Editing a minibinder against an alpha/beta hydrolase

The target, an alpha/beta hydrolase: MNSLRKIILLISILISGIAQAQKGNYAKVNGLNMYYEIHGEKTDTQPILLLHGAYATLSLWGNFITELSKSRQVIALDFQGHGRTPDIDRPITYEHLADDVFSLIKHLNLEKADVFGYSMGGAVALQLGIRHPQLINKMVAASASYRSEDVYPELSAMIGQMKPEYMEGTPFKAAYDSLSPDPGNFPVLMEKLIALDETPQNWAAEDIANIPFPILFINGDADIVKPEHTVEMYRLKDGGPTPDFMSASHSQLAILPGTTHIGVMERTDWLLAMIPAFLDTKSSSN

The starting minibinder, 66 residues long: SKEERKRKMVLDFLEKQMKQIEERLKRLKKEFNESKDPEDKAKKANQYNTYANILFIFEKMYDDLS

Co-folded model of the target and the binder:
């Protein structure tokens, strides 16, 4: 175990080092010095912002950035306290993170943008749509929820018992240490993310329903976010059923077979097939 | 107490999951060694890395809480 575990950790560190090539800049938004990268050139297609999950960085996207940037400008960012973005004296909340994304869109002088959020970033994307819909063209929300459900009390209890020292020797901690402008601040990040997880989401269903642009909802069929929850959001966005002779909702739903929470981000081929198709479908008037 | 029941719930959960992950790692190692397809071997190695990291975290948490 120990020898094989050490070899695996070394390989993970090597991959992390390759992903460190910087193509980005910093934006001062809401007191935050937010790191972001721009990939690809401006095209007639909307630029897309990519919103990562908890404990991740913009490196989560991997080859997805490369492939998407062939046809549109891709903007990936690091959220408060993640990756190259330093923390500030402010709680991490979905609302605060959504306001930071909005301020980045404004900082970049984007007239409209598409947004793709995964997990924590999916919930942030939904809050962005609730709070700042005017600059958003379309949204992809993967493994996202708008209200808390306690489907695994044992898991919830375990998350509440997490301590920073449990992460020592992992690729996540190694990536944090190599990217962070303040590596000693990892315990604060964990405290804030635990507090985020322990704060119930109690957003109104009407807030989801009133988001004025199309959303593609993506969920794994074995995800900790229940498929029923994702279907509910799709229905709130006027999703099916629709007879073939009638106009369907511009919002869409994908429940991915054999796919866990982490597995959603591993379905790169499926995501690259469905996401550009959704984003590039013209929102027909009438 | 509430705290003691929660701690016991977490310990029971971790013990069960660590056993299942250990069994999965043994299977993955065997399948890796038996595979003749380089792409399948790479997939098995990646899966092994994922579960090995999870096991590592659970073991530290279990030792601290027990």
């Amino acid at each position: 175990m120990n020898s094989l575990r050490k070899i695996i950790l070394l390989i993970s560190i090597l991959i992390s080092g390759i992903a460190q090539a910087q193509k980005g800049n910093y934006a001062k938004v809401n007191g935050l010095n937010m790191y972001y990268e721009i990939h690809g050139e401006k095209t007639d297609t909307q630029p897309i912002l990519l919103l990562h999950g908890a404990y991740a960085t913009l490196s989560l996207w991997g080859n997805f950035i490369t492939e998407l940037s062939k046809s549109r400008q891709v903007i990936a960012l690091d959220f408060q306290g993640h990756g190259r973005t330093p923390d500030i004296d402010r709680p991490i909340t979905y609302e605060h993170l959504a306001d930071d994304v909005f301020s980045l869109i404004k900082h970049l002088n984007l007239e409209k943008a598409d947004v793709f959020g995964y997990s924590m970033g999916g919930a942030v994307a939904l809050q962005l749509g609730i709070r700042h819909p005017q600059l958003i063209n379309k949204m992809v929300a993967a493994s996202a929820s708008y209200r808390s459900e306690d489907v695994y009390p044992e898991l919830s209890a375990m998350i509440g018992q997490m301590k920073p020292e449990y992460m020592e020797g992992t690729p996540f901690k190694a990536a944090y240490d190599s990217l962070s402008p303040d590596p000693g601040n990892f315990p604060v990040l964990m405290e804030k993310l635990i507090a985020l997880d322990e704060t119930p989401q109690n957003w109104a269903a009407e807030d989801i329903a009133n988001i004025p642009f199309p959303i593609l909802f993506i969920n794994g069929d074995a995800d900790i976010v229940k498929p029923e929850h994702t279907v509910e959001m799709y229905r709130l966005k006027d999703g099916g059923p629709t007879p073939d002779f009638m106009s369907a909702s511009h919002s869409q739903l994908a429940i991915l077979p054999g796919t866990t929470h982490i597995g959603v981000m591993e379905r790169t081929d499926w995501l690259l097939a469905m996401i550009p198709a959704f984003l590039d479908t013209k929102s027909s008037s009438n | 107490s509430k705290e003691e029941r929660k701690r016991k719930m977490v310990l029971d959960f971790l013990e069960k999951q660590m056993k299942q992950i250990e069994e999965r790692l043994k299977r993955l190692k065997k399948e890796f060694n038996e595979s003749k397809d380089p792409e399948d071997k790479a997939k098995k190695a990646n899966q092994y890395n994922t579960y090995a990291n999870i096991l590592f975290i659970f073991e530290k948490m279990y030792d601290d809480l027990s």

The binder lays two helices across a site where the target's nonpolar M158, M162 and M167 and aromatic Y166 sit among charged residues such as E154 and K163. Helix 1 covers the target from E154 to M158, while helix 2 runs along M158 to P171 and also meets the target's N-terminal segment. All structures and changes in binding described here are computed, not measured. Each round edits the incumbent, meaning the best design so far.

1. Q: Binder K6, in helix 1, rests on target A157, and binder L65, at the end of helix 2, lies against target Q161. What happens with K6->L and L65->E? A: The modelled interaction gets much weaker, and both edits are dropped. Leucine still meets A157, but glutamate only grazes Q161. Binder F56 also leaves target G169, and binder E59 loses its salt bridge to target R5. Lost packing at position 65 may contribute, though the paired edits cannot be separated.

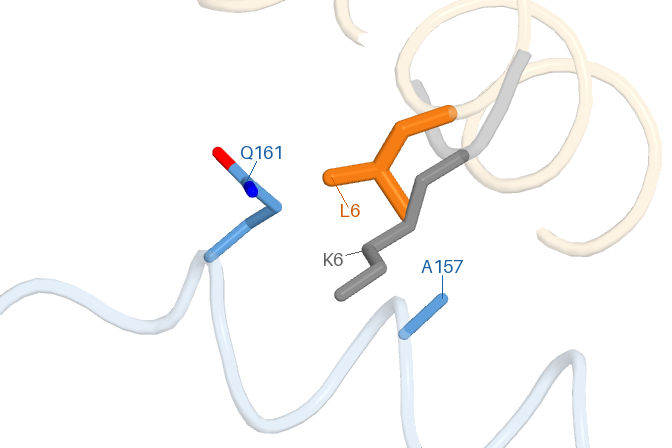
K6->L with target A157 and Q161; in close-ups the old side chain is gray, the new one orange and the target's residues blue. Only one of the repeated predictions is pictured each time, with dashes for its possible hydrogen bonds; the description keeps to bonds found in a majority of the models.

2. Q: In helix 2, binder E59 pairs with target R5, while binder K60 leans on target Y166 and hydrogen-bonds to the backbone of target E165. How do E59->Y and K60->L fare? A: They underperform in silico, so the starting design stays. Tyrosine finds no lasting partner, and leucine keeps only the Y166 contact. The missing polar links are a plausible cause, since a leucine side chain cannot donate a hydrogen bond.

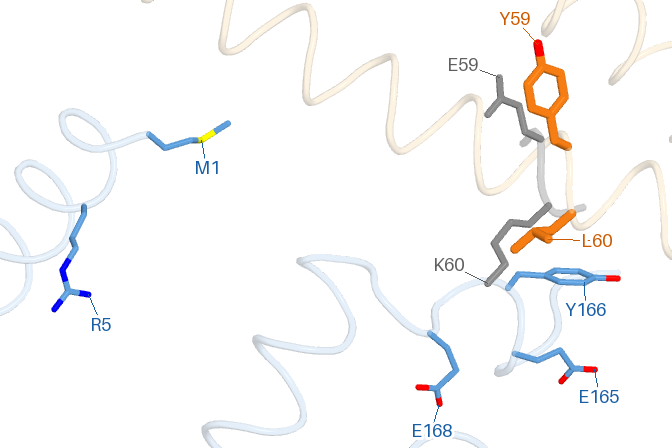
K60->L and E59->Y with target M1, R5, E165, Y166 and E168.

3. Q: Binder L14, in helix 1, touches target M158, and binder N49, in helix 2, touches target I8. What do L14->F and N49->M do? A: The variant underperforms by a wide margin in silico and is set aside. It cannot be placed reliably on the target, so there are no contacts to explain the result.

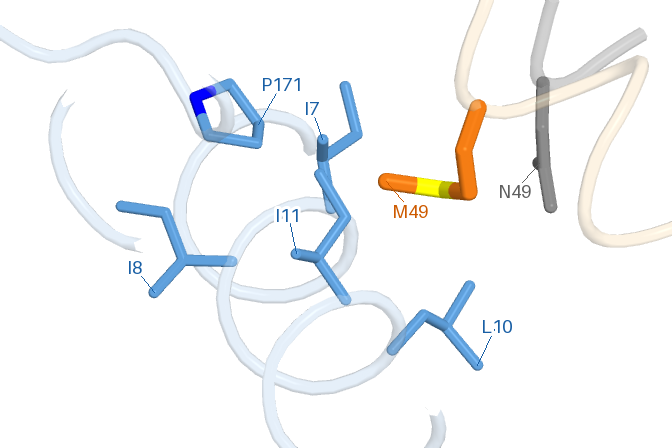
N49->M with target I7, I8, L10, I11 and P171.

4. Q: Binder L55, in helix 2, only brushes target R5. What follows from L55->K? A: The modelled interaction is about unchanged, and the incumbent stays. Lysine makes no stable contact, the binder shifts, and its F56 and E59 part from target G169 and R5. This suggests that those contacts matter little.

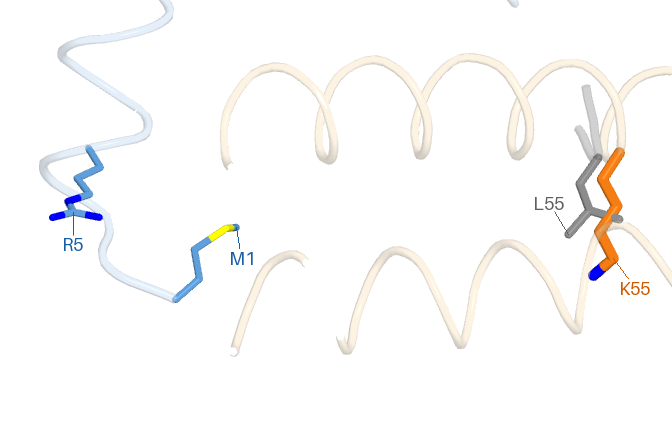
L55->K with target M1 and R5.

5. Q: Binder Y51, in helix 2, has no consistent partner on the target. What does Y51->R change? A: The modelled interaction gets stronger, making this the new incumbent. Arginine forms a salt bridge with target E266, and binder I54 settles against target I262, while the contacts with target G169 and R5 go. A long, positive side chain apparently reaches an acidic residue that tyrosine leaves unused.

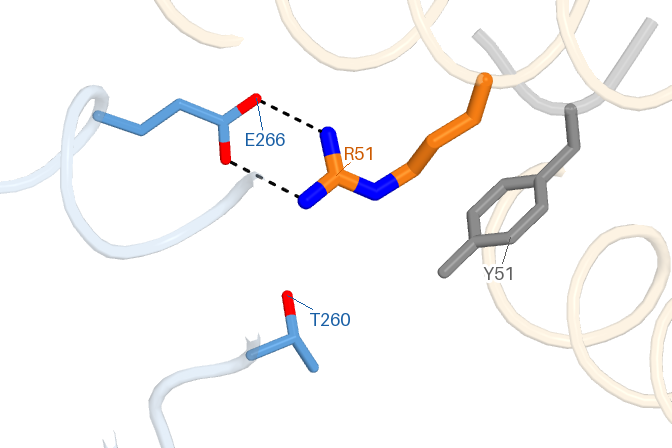
Y51->R with target T260 and E266.

6. Q: In helix 2, binder K43 skims target D269, and binder K60 lies on target Y166. What comes of K43->N and K60->I? A: The pair underperforms in silico and is not kept. Asparagine has no regular contact, isoleucine stays on Y166, and binder I57 loses target M162. As in round 2, nonpolar packing alone may be too little at position 60, although the other edit could share the blame.

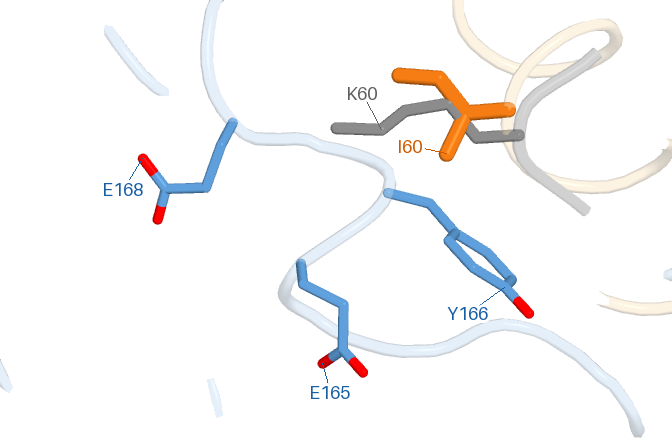
K60->I with target E165, Y166 and E168.

7. Q: Binder M9, in helix 1, sits against target E154, and binder K60 against target Y166. How about M9->R with K60->D? A: The modelled interaction becomes far weaker, leaving the incumbent in place. Arginine hardly reaches E154, aspartate still touches Y166, and binder I57 loses target F172. A negative charge near target E165 and E168 is probably unwelcome, and looser packing at position 9 may add to the cost.

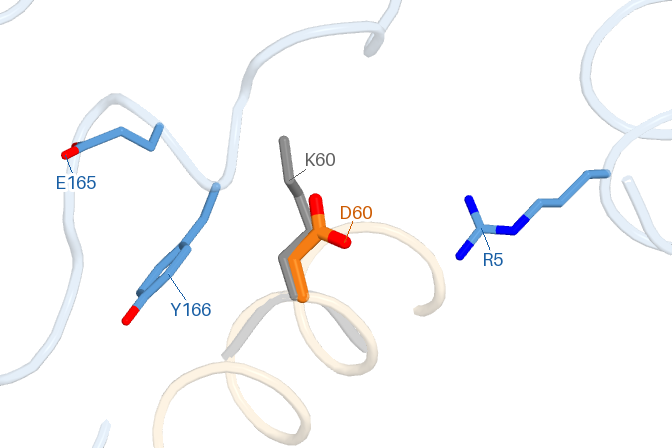
K60->D with target R5, E165 and Y166, the old binder laid onto the new pose.

8. Q: In helix 2, binder F56 contacts target T170, a turn away from binder K60 on target Y166. Where do F56->L and K60->R lead? A: Together they outperform the incumbent in silico, and both are carried forward. Leucine scarcely meets T170, but arginine keeps the Y166 packing and hydrogen-bonds to the backbone of target Y166 and E168. Its guanidinium group can serve several carbonyls at once, a likely source of the gain, though neither edit is tested alone.

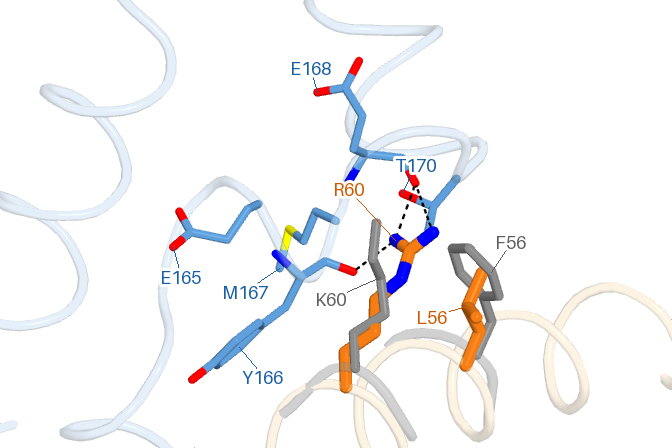
K60->R and F56->L with target E165, Y166, M167, E168 and T170.

9. Q: Binder I54, in helix 2, nestles against target I262. What is the effect of I54->E? A: The modelled interaction gets weaker, so isoleucine stays. Glutamate makes only glancing contact with I262. A carboxylate is costly to remove from water, which probably makes it a poor match for this nonpolar neighbor.

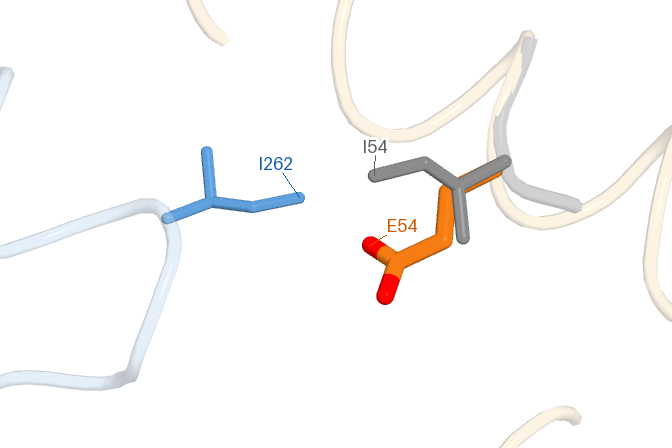
I54->E with target I262.

10. Q: Binder L14 touches target M158, while binder R60 lies on target Y166 and bonds to the nearby backbone. What results from L14->W and R60->A? A: In silico the variant underperforms heavily, and it is discarded. No dependable pose emerges, so any explanation is tentative. Alanine cannot make arginine's side-chain hydrogen bonds, and a bulky ring may crowd position 14, as it might in round 3.

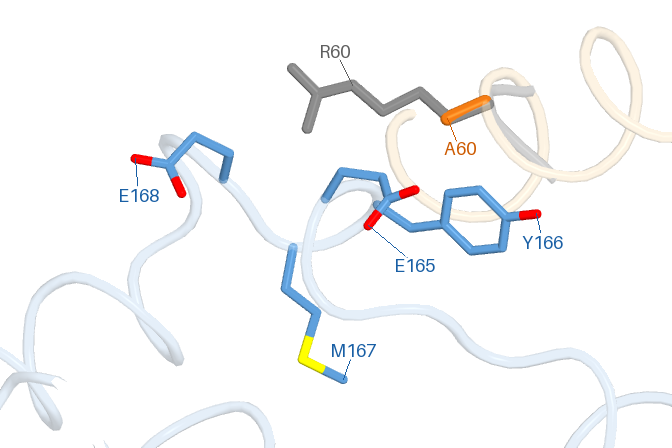
R60->A with target E165, Y166, M167 and E168, the variant laid onto the earlier design's pose.

11. Q: Binder F13, in helix 1, covers target E154 and M158, and binder I57, in helix 2, sits among target M162, Y166, M167 and T170. How do F13->L and I57->Q compare? A: The modelled interaction weakens greatly, and neither edit survives. Leucine retains both partners, whereas glutamine keeps only M167. That points to a polar amide in a largely nonpolar pocket as the likelier problem, without clearing the other edit.

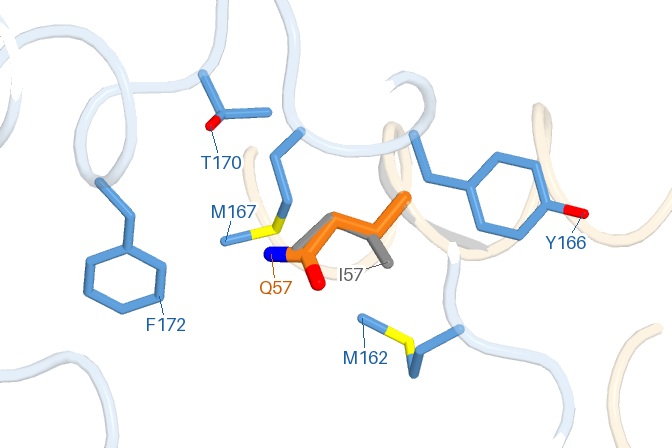
I57->Q with target M162, Y166, M167, T170 and F172, the old binder laid onto the new pose.

12. Q: Binder K19, in helix 1, makes no sustained target contact. What does K19->P bring? A: It performs about level with the incumbent in silico and is not adopted. Proline also has no partner, while binder K6 and L14 lose target A157 and M158. Proline tends to disturb helices, which could explain the slippage, but there is no clear predicted cost.

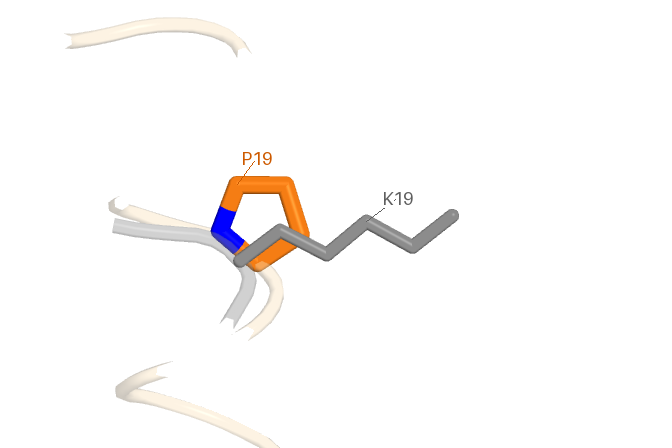
K19->P, with no target residue close enough to draw.

13. Q: Binder K36, in the loop, has no stable target contact, and binder N53, in helix 2, presses on target T170 and P171. What happens with K36->S and N53->G? A: The modelled interaction gets stronger, and the variant becomes the incumbent. Serine has no partner either, and glycine just brushes target T170, P171 and F172. Binder I54 gains target F172 and binder R60 adds a bond to the backbone of target E165, though binder L14 leaves target M158. Removing a side chain may let helix 2 sit closer, but the loop edit could also contribute.

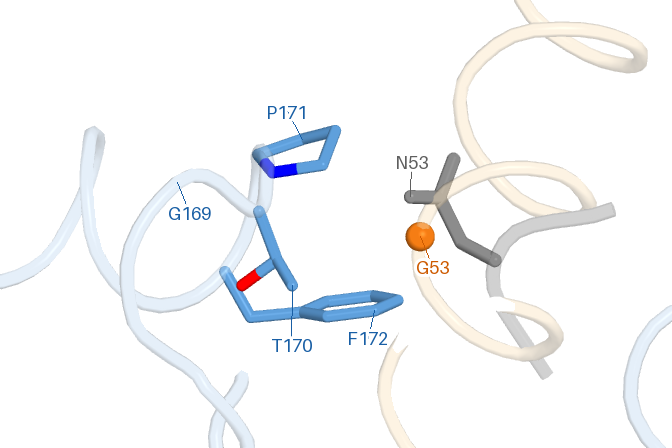
N53->G with target G169, T170, P171 and F172.

14. Q: Binder M9 rests on target E154, while binder D64, in helix 2, forms a salt bridge with target K163 and both touches and hydrogen-bonds to target Y166. What do M9->H and D64->F yield? A: They underperform sharply in silico, and the incumbent stands. Histidine hardly meets E154, and phenylalanine simply lies against K163. Binder L14 regains target M158, but binder K6, V10 and M61 lose target A157, M158 and M162, respectively. The lost polar bonds probably matter, as may the change at position 9.

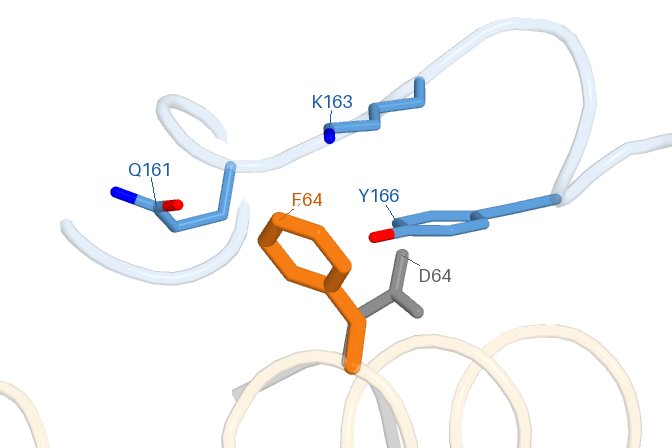
D64->F with target Q161, K163 and Y166.

The best design overall comes from round 13 and carries K36->S, Y51->R, N53->G, F56->L and K60->R. It far outperforms the start in silico, and its interface is predicted with confidence.

Its sequence: SKEERKRKMVLDFLEKQMKQIEERLKRLKKEFNESSDPEDKAKKANQYNTRAGILLIFERMYDDLS

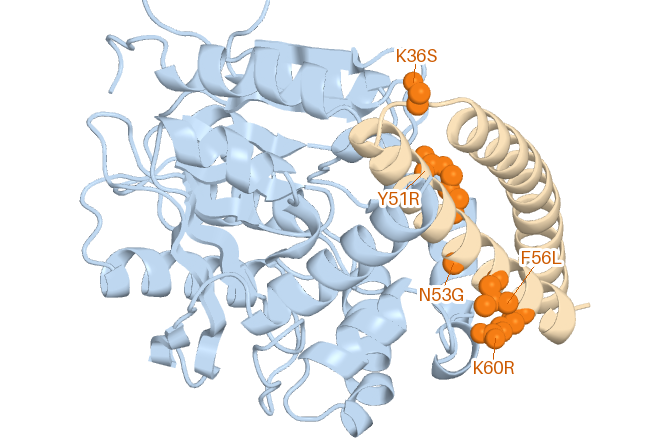
The whole final complex, with the target pale blue, the binder pale orange and side chains that differ from the start as orange spheres.

What does this target want? The predictions favor a nonpolar core bordered by well-placed charges. In helix 2, binder I54, I57, F58 and M61 cover the patch formed by target M158, M162, Y166, M167, F172 and I262. From helix 1, binder V10 and F13 add packing on target M158, with binder M9 on target E154. Around this core, the favored binder residues are arginine at 51 for target E266, arginine at 60 for the backbone of target E165, Y166 and E168, and aspartate at 64 for target K163 and Y166. A very small residue at binder position 53 may help the surfaces meet.

The predictions disfavor glutamate at binder position 54. From paired edits, and so less certainly, they also argue against a polar residue at 57, aromatic rings at 14 or 64, aliphatic or acidic residues at 60, and trading the binder's M9 or L65 for polar or charged side chains.